# Mutating a minibinder against an Avrilella dinanensis protein

Our target is a DUF4595 domain-containing protein from Avrilella dinanensis.

Target sequence: MNKITKLLFAFVAVASFSLTSCEPDYVTDGSTVPSEAHITISYLDSEGNVTSTKEYSYDKTNSQVSGVRGPRQDVDGVSYTESTIVTAPRPDSDLPAFTIFFEYQEETGIYQINENGRNTAMISIDGINDIYTSIDEGGQLEVFNYNILTGSAVADMYFRSRSEFSFYAKNPVTNQTCRVQGTATTNFKL

Starting minibinder, 66 residues: MEELAKEIMEEAKKKAGPGSSLNEIKYLAFAIAAYAARDNNFDEDEVRELFRKVYDELYKLEKERR

Here is the predicted structure of the unmutated complex.
Amino acid sequence: MNKITKLLFAFVAVASFSLTSCEPDYVTDGSTVPSEAHITISYLDSEGNVTSTKEYSYDKTNSQVSGVRGPRQDVDGVSYTESTIVTAPRPDSDLPAFTIFFEYQEETGIYQINENGRNTAMISIDGINDIYTSIDEGGQLEVFNYNILTGSAVADMYFRSRSEFSFYAKNPVTNQTCRVQGTATTNFKL
Amino acid sequence: MEELAKEIMEEAKKKAGPGSSLNEIKYLAFAIAAYAARDNNFDEDEVRELFRKVYDELYKLEKERR
Repeated sequence: MNKITKLLFAFVAVASFSLTSCEPDYVTDGSTVPSEAHITISYLDSEGNVTSTKEYSYDKTNSQVSGVRGPRQDVDGVSYTESTIVTAPRPDSDLPAFTIFFEYQEETGIYQINENGRNTAMISIDGINDIYTSIDEGGQLEVFNYNILTGSAVADMYFRSRSEFSFYAKNPVTNQTCRVQGTATTNFKL
Repeated sequence: MEELAKEIMEEAKKKAGPGSSLNEIKYLAFAIAAYAARDNNFDEDEVRELFRKVYDELYKLEKERR
């Protein structure tokens, strides 16, 4: 219900003047709409208490933020497309690199972020030797405005998406745990 | 870009070590790809292309392991 309601509100707001259009209403112009993200990382001690908190904001001045689609897969009659939200911080930024992996399915806007499987996340704080990966503590990704009217019929069209997420992660080398909460706006290109 | 993605995948597999899970290799590959994109100042299209190529390499590996 909430996913459908949010999609309908976004659809009404964006497409209210295009009810008679025979073409896809390509309202997403990836060249003009900046991708961005914001995360809060809360580091936890062994008792689960927050010991420090860091906030990071990503925009075109300090990072690329992109939606990426992997290969379509058909397994036992089930079709899905692996998708990711990725960041690539620019040189001289202090930004961590994070990636959220999810099995895109058109009817679903909420994905559980787990330790194993295909709906997972990672954050690299200070290089490839300092990676935190998601754990089974109720992590979630909610994806909004994954337009169903503008992109499914035409290759190389952009889909603009907003996402809200939270997950717990652990560095398997140090056993340090953190909680990551954030948002991202990304353009997915088919 | 294909050559870079293959180099990234080889580095990820080497770093993960023999017997590593597909997810461990995936995390390393995407982290390495992010820093490669950073070091080359890739634009949005280049980032998307690189990560898509890395995905293609991961898909090949997944099929081999079945």

Every structure and every change in binding we discuss is computed, and none has been measured in the lab.

## E11N and A31R

Set against the starting design, our first incumbent, the E11N and A31R candidate is predicted to be a much weaker binder. In binder helix 1, Glu11 only grazes target Ile128, and asparagine makes no lasting contact. In helix 2, the arginine replacing Ala31 presses against target Met122, Ile128 and Ile131 and hydrogen-bonds to the Ile128 backbone, while binder Lys15 loses Ile128. A bulky charge may suit this hydrophobic patch poorly, though we cannot separate the two mutations.

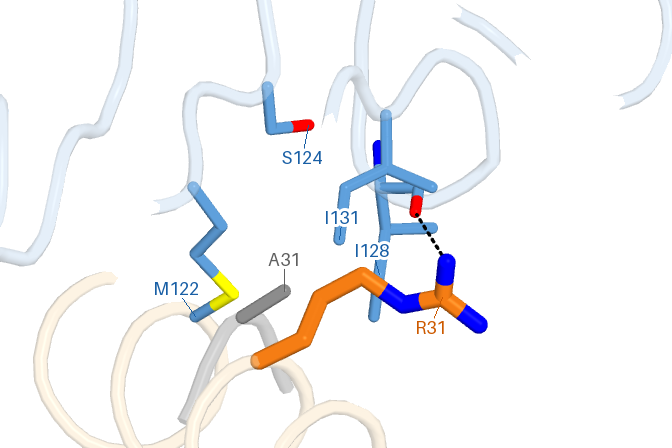
A31R near target Met122, Ser124, Ile128 and Ile131, with the old side chain gray, the new one orange and the target blue. Here and below, any dashes link polar atoms that lie close in one sampled model; only those that persist from model to model count as bonds in the text.

## L28M

Next is L28M, and predicted binding holds. In helix 2, the binder's leucine brushes target Ile128 and Ile131, whereas methionine settles against Ile131. Exchanging one hydrophobic side chain for another apparently changes little here, so we keep the incumbent.

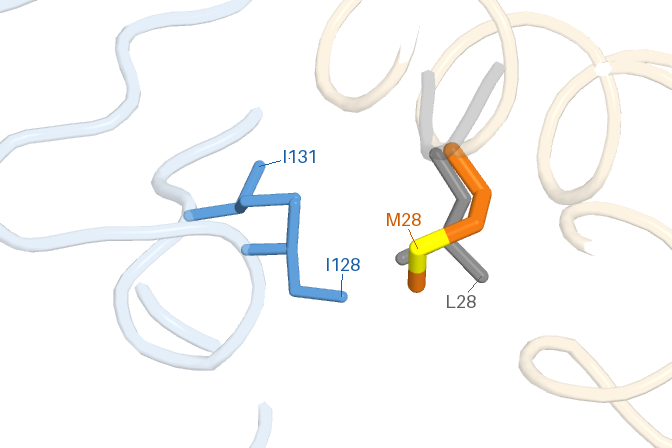
L28M beside target Ile128 and Ile131.

## Y27V, F30Y and Y35N

With Y27V, F30Y and Y35N, modelled recognition of the target is intact. All three lie in binder helix 2. Tyr27 covers target Phe101, Thr120, Met122 and Thr133, but valine retains only Thr120. Phe30 rests on target Val86, Thr99 and Phe101, while tyrosine merely skims Thr84 and Thr99. Asn35 preserves the tyrosine's hydrogen bond to target Ser124.

The binder also shifts, bringing its Ala31 against target Met122, which may offset the losses. The incumbent stays.

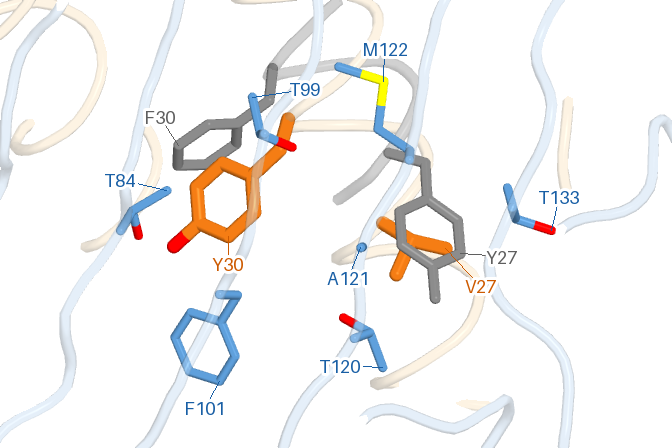
Y27V and F30Y among target Thr84, Thr99, Phe101, Thr120, Met122 and Thr133.

## N23Q

For N23Q, the predicted binding outlook is positive. Binder Asn23, in helix 2, hydrogen-bonds to the backbone of target Gly117; glutamine, one carbon longer, bonds to the backbone of Glu115 instead. Meanwhile, target Glu82 gains a salt bridge with binder Lys26 and loses an unfavorable neighbor, binder Glu62, although Glu62 gives up its own bridge to target Arg118.

The longer amide may let the helix sit more comfortably. This candidate becomes the incumbent.

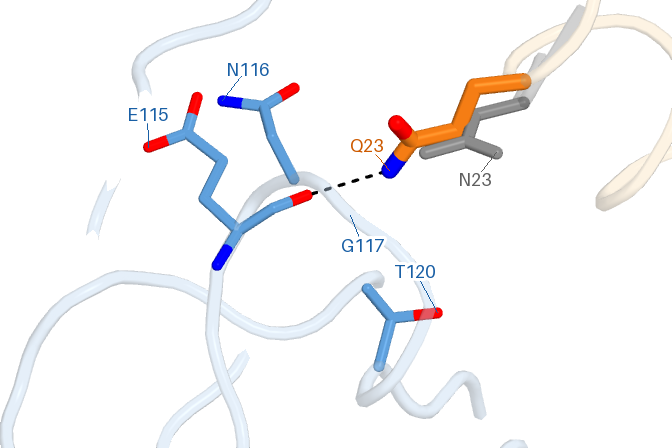
N23Q beside target Glu115, Asn116, Gly117 and Thr120.

## Q23N and Y27S

If we make Q23N and Y27S, the binder is expected to bind worse. Binder Asn23 bonds to the backbones of target Glu115 and Gly117, but the bridge from binder Lys26 to target Glu82 disappears. Ser27 keeps only target Met122 from the tyrosine's broad footprint. Undoing the previous gain could explain the decline by itself, so we cannot single out serine. We keep Gln23 and Tyr27.

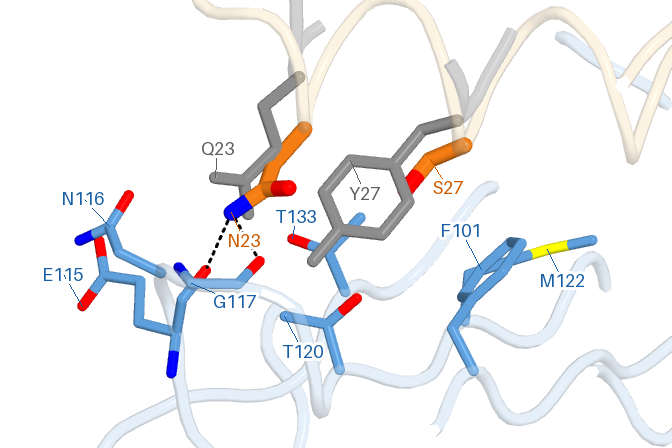
Y27S and Q23N with target Phe101, Glu115, Gly117, Thr120, Met122 and Thr133.

## F51M and Y55K

Carrying F51M and Y55K, the modelled complex appears more stable than the incumbent's. We are now in binder helix 3. Methionine takes over Phe51's hydrophobic contacts with target Val68 and Val86. Tyr55 lies across a surface that includes target Val68, Pro71, Glu82 and Thr84. Lysine covers less of it, but forms a salt bridge with Glu82 and a hydrogen bond to Thr84.

Charge pairing is a plausible explanation, though methionine may contribute. Both mutations are carried forward.

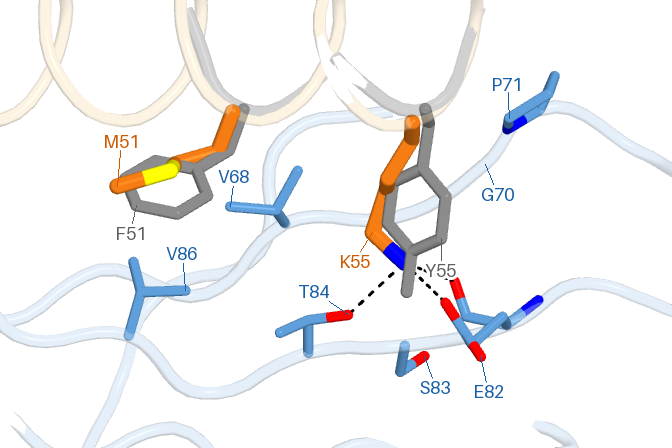
Y55K and F51M near target Val68, Gly70, Pro71, Glu82, Thr84 and Val86.

## A34S

Against the new incumbent, the A34S candidate is predicted to be an equivalent binder. Ala34, in binder helix 2, sits loosely beside target Thr87, Ala88 and Ala97, and serine adds a hydrogen bond to the Thr87 backbone. That bond may only repay the cost of taking a hydroxyl out of water. The incumbent stands.

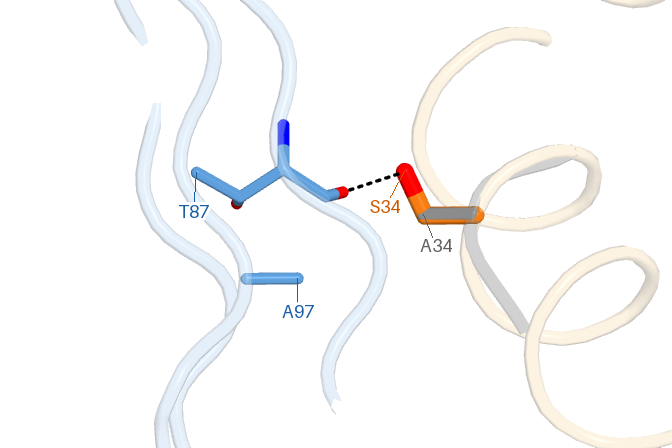
A34S next to target Thr87 and Ala97.

## A33G, A34S and Y59F

Now consider A33G, A34S and Y59F together: predicted binding improves. Neither alanine nor glycine at binder position 33 engages the target, and Ser34 again bonds to target Thr87. In helix 3, Phe59 keeps the tyrosine's contacts with target Pro71 and Gln73 but loses the hydrogen bond to the Asp74 backbone. Elsewhere, binder Phe30 reaches target Thr84, and binder Glu44 gains contacts with target Ser35.

Since A34S alone was neutral, the gain seems to need at least one of its companions, perhaps through a subtle reseating. All three enter the incumbent.

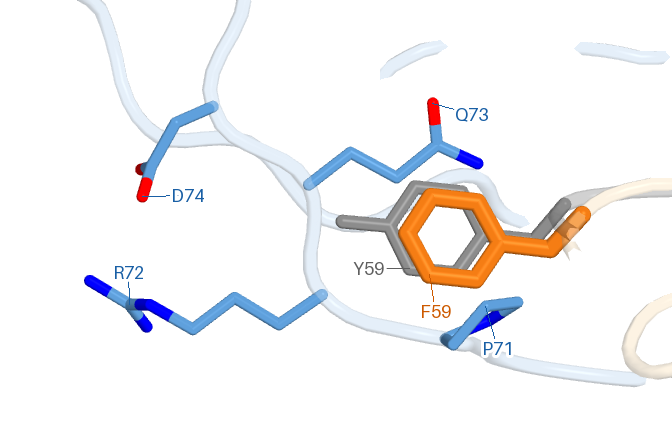
Y59F alongside target Pro71, Arg72, Gln73 and Asp74.

## S20A

In the S20A candidate, predicted recognition is preserved. Position 20 lies in a binder loop, where neither side chain makes lasting contact with the target. The hydroxyl seems dispensable, and the incumbent is unchanged.

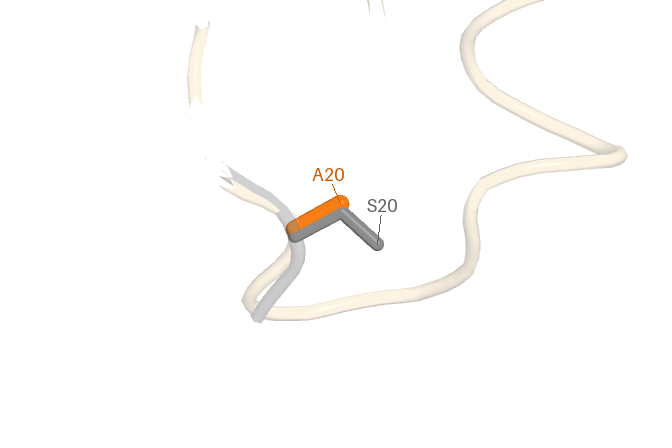
S20A, with no target residue near enough to draw.

## S34D, Y35P and E44R

For S34D, Y35P and E44R, the computed outlook is strongly negative. The candidate cannot be placed reliably on the target, so we reason from the incumbent, which we keep. There, binder Ser34 bonds to target Thr87, and Tyr35 lies against target Ser124, Gly127 and Ile128. Glu44, in helix 3, hydrogen-bonds to target Ser35 and Asn187.

Aspartate could bury a charge, proline could distort helix 2, and arginine reverses the charge in a polar network. Any of these might be enough.

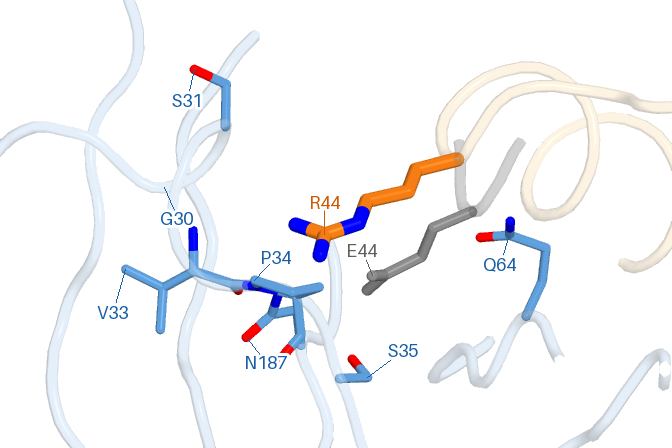
E44R, with the candidate laid onto the incumbent's pose, near target Pro34, Ser35, Gln64 and Asn187.

## E11Q and K55E

Make E11Q and K55E, and the binder is expected to bind less well. Binder position 11 gives up only a glancing contact with target Ile128. At position 55, however, the salt bridge to target Glu82 and the bond to Thr84 vanish, leaving two negative charges close together. Repulsion is the likelier cause, consistent with the earlier gain when lysine arrived. The incumbent remains.

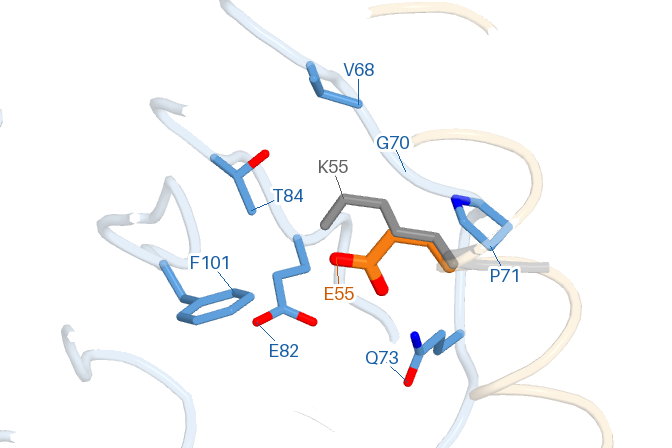
K55E near target Val68, Gly70, Pro71, Glu82 and Thr84.

## Y27I and E62H

With Y27I and E62H, the predicted complex appears as stable as the incumbent's. Binder Ile27 keeps target Met122 and Thr133, and trades Phe101 and Thr120 for Ile131. In helix 3, position 62 stays peripheral, brushing target Val75 instead of Gln73. An aromatic ring therefore seems optional at position 27, but we adopt neither mutation.

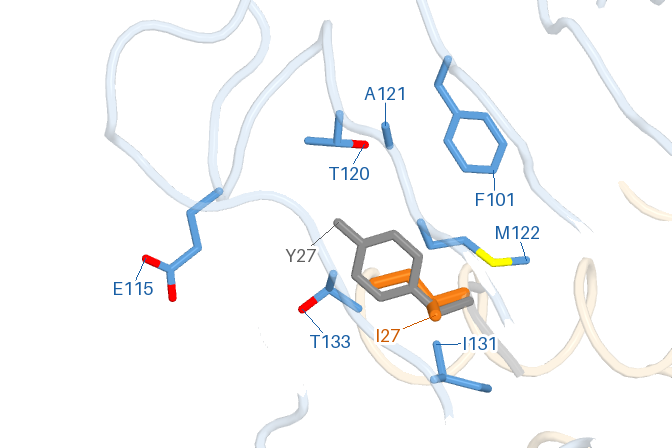
Y27I among target Phe101, Thr120, Met122, Ile131 and Thr133.

## R38I and R52L

The R38I and R52L candidate is modelled as an equal of the incumbent in binding. In binder helix 2, Arg38 lies along target Pro89, Arg90 and Pro91; isoleucine does likewise and adds Gln64 and Ala88. In helix 3, Leu52 loses the arginine's hydrogen bond to the target Arg69 backbone but rests against Val68 and Gly70. Nonpolar contact may be an adequate substitute at both sites. The incumbent holds.

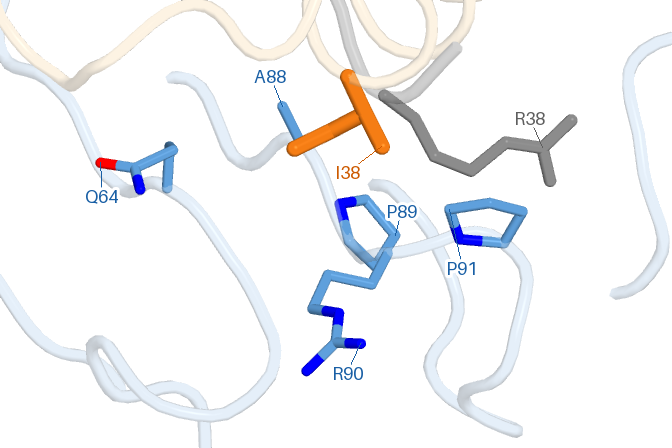
R38I against target Gln64, Ala88, Pro89, Arg90 and Pro91.

## R38V and R48L

Turning to R38V and R48L, predicted binding worsens sharply, and no dependable placement emerges. In the incumbent's helix 3, Arg48 hydrogen-bonds to target Ser66 and the backbones of Gly67 and Asn187, while lying against Val68, Tyr158 and Lys189. Leucine's side chain cannot make those bonds. Because isoleucine was tolerated at binder position 38, suspicion falls mainly on R48L, although the shorter valine may also matter. We retain both arginines.

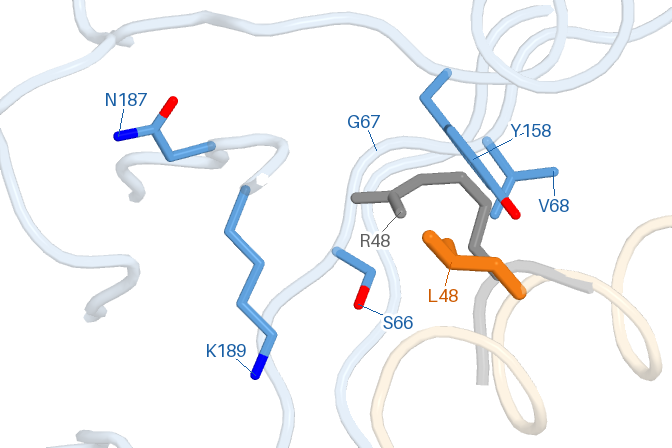
R48L amid target Ser66, Gly67, Val68, Tyr158, Asn187 and Lys189.

## I32F, R38M and E44D

With I32F, R38M and E44D, modelled recognition is poorer. In binder helix 2, Phe32 contacts target Ile128 as isoleucine does, though binder Lys15 loses that contact. Met38 still meets target Pro89 and Pro91. Asp44 bonds to target Ser66 but lets go of Ser35 and Asn187. Its charge is unchanged, so reach may be the problem, though the other mutations could share responsibility. We stay with the incumbent.

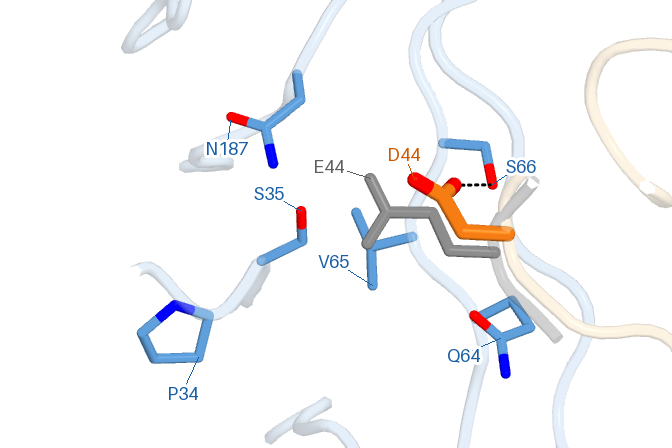
E44D near target Pro34, Ser35, Gln64, Val65, Ser66 and Asn187.

## I32R, R48M and R52K

For I32R, R48M and R52K, the predicted outlook is negative. Binder Arg32 still contacts target Ile128, and binder Lys15 again loses it. Met48 only skims the arginine's former partners, with no hydrogen bonds, and Lys52 drops the bond to the target Arg69 backbone. Since leucine at position 52 lost that bond without evident harm, position 48 or 32 looks more responsible. The incumbent is retained.

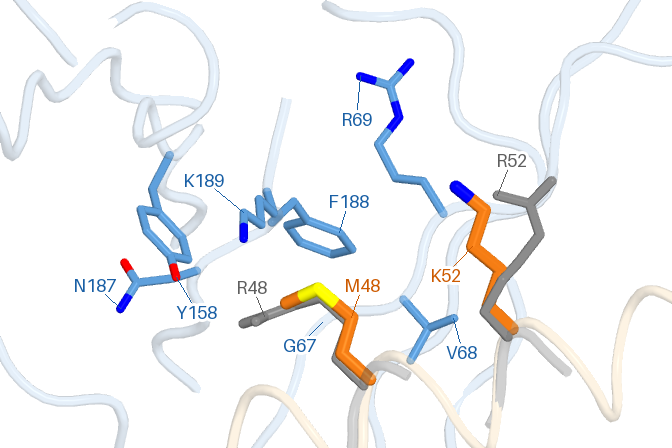
R48M and R52K beside target Gly67, Val68, Arg69, Tyr158, Asn187 and Lys189.

## F30L, E44R and K55I

If F30L, E44R and K55I are made, the binder is expected to bind far worse, and its position on the target becomes uncertain. Leucine shrinks binder Phe30, which covers target Thr84, Val86, Thr99 and Phe101. Arginine replaces binder Glu44 beside target Ser35 and Asn187, and isoleucine at 55 cannot bridge to target Glu82. With all three sites disturbed, we cannot apportion the loss, and the incumbent stands.

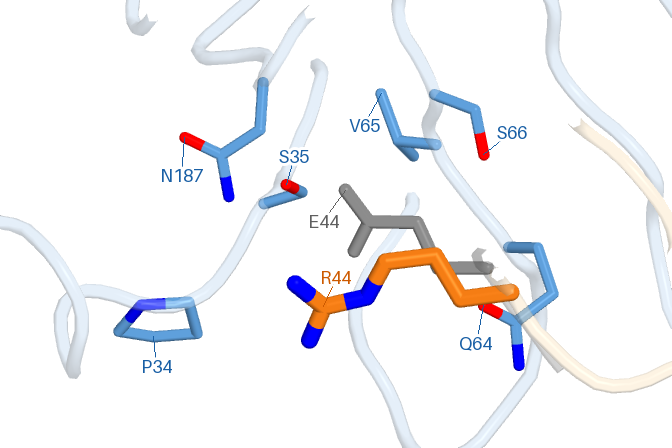
E44R beside target Pro34, Ser35, Gln64, Val65, Ser66 and Asn187.

## What this target wants from a binder

Our best design is the A33G, A34S and Y59F candidate, which also inherits N23Q, F51M and Y55K. It is predicted to bind far better than the starting design, with a confidently modelled interface.

Final sequence: MEELAKEIMEEAKKKAGPGSSLQEIKYLAFAIGSYAARDNNFDEDEVRELMRKVKDELFKLEKERR

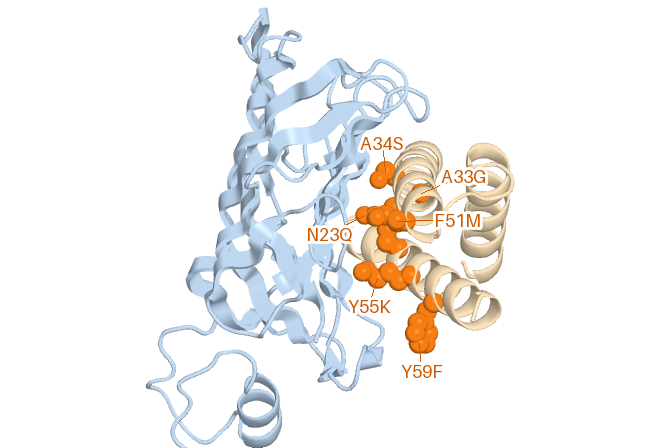
The final complex, with the target pale blue, the binder pale orange and side chains that differ from the start as orange spheres.

The predictions favor a binder that lays two helices across the target's strands, combining hydrophobic contact with well-placed polar groups. In binder helix 2, Gln23 reaches the target Glu115 backbone, the only improvement traced to a single mutation. Tyr27 and Phe30 cover the surface around target Phe101, and Tyr35 meets the Ile128 loop, though each tolerated replacement in some combination. Position 38 accepts arginine or isoleucine against target Pro89 and Pro91.

In helix 3, the predictions favor Glu44 for target Ser35 and Asn187, and Arg48 for Ser66 and the nearby backbone. Every candidate that replaced either fared worse, although always with other mutations present. They also favor methionine at 51 over target Val68 and Val86, lysine at 55 opposite Glu82, and an aromatic ring at 59 against Pro71.

With the same caution about combined mutations, they argue against an acid at 55, a bulky charge at 31 and proline at 35. Extra contacts alone are a poor guide: what the predictions appear to reward is a side chain whose length and charge fit the part of the target it faces.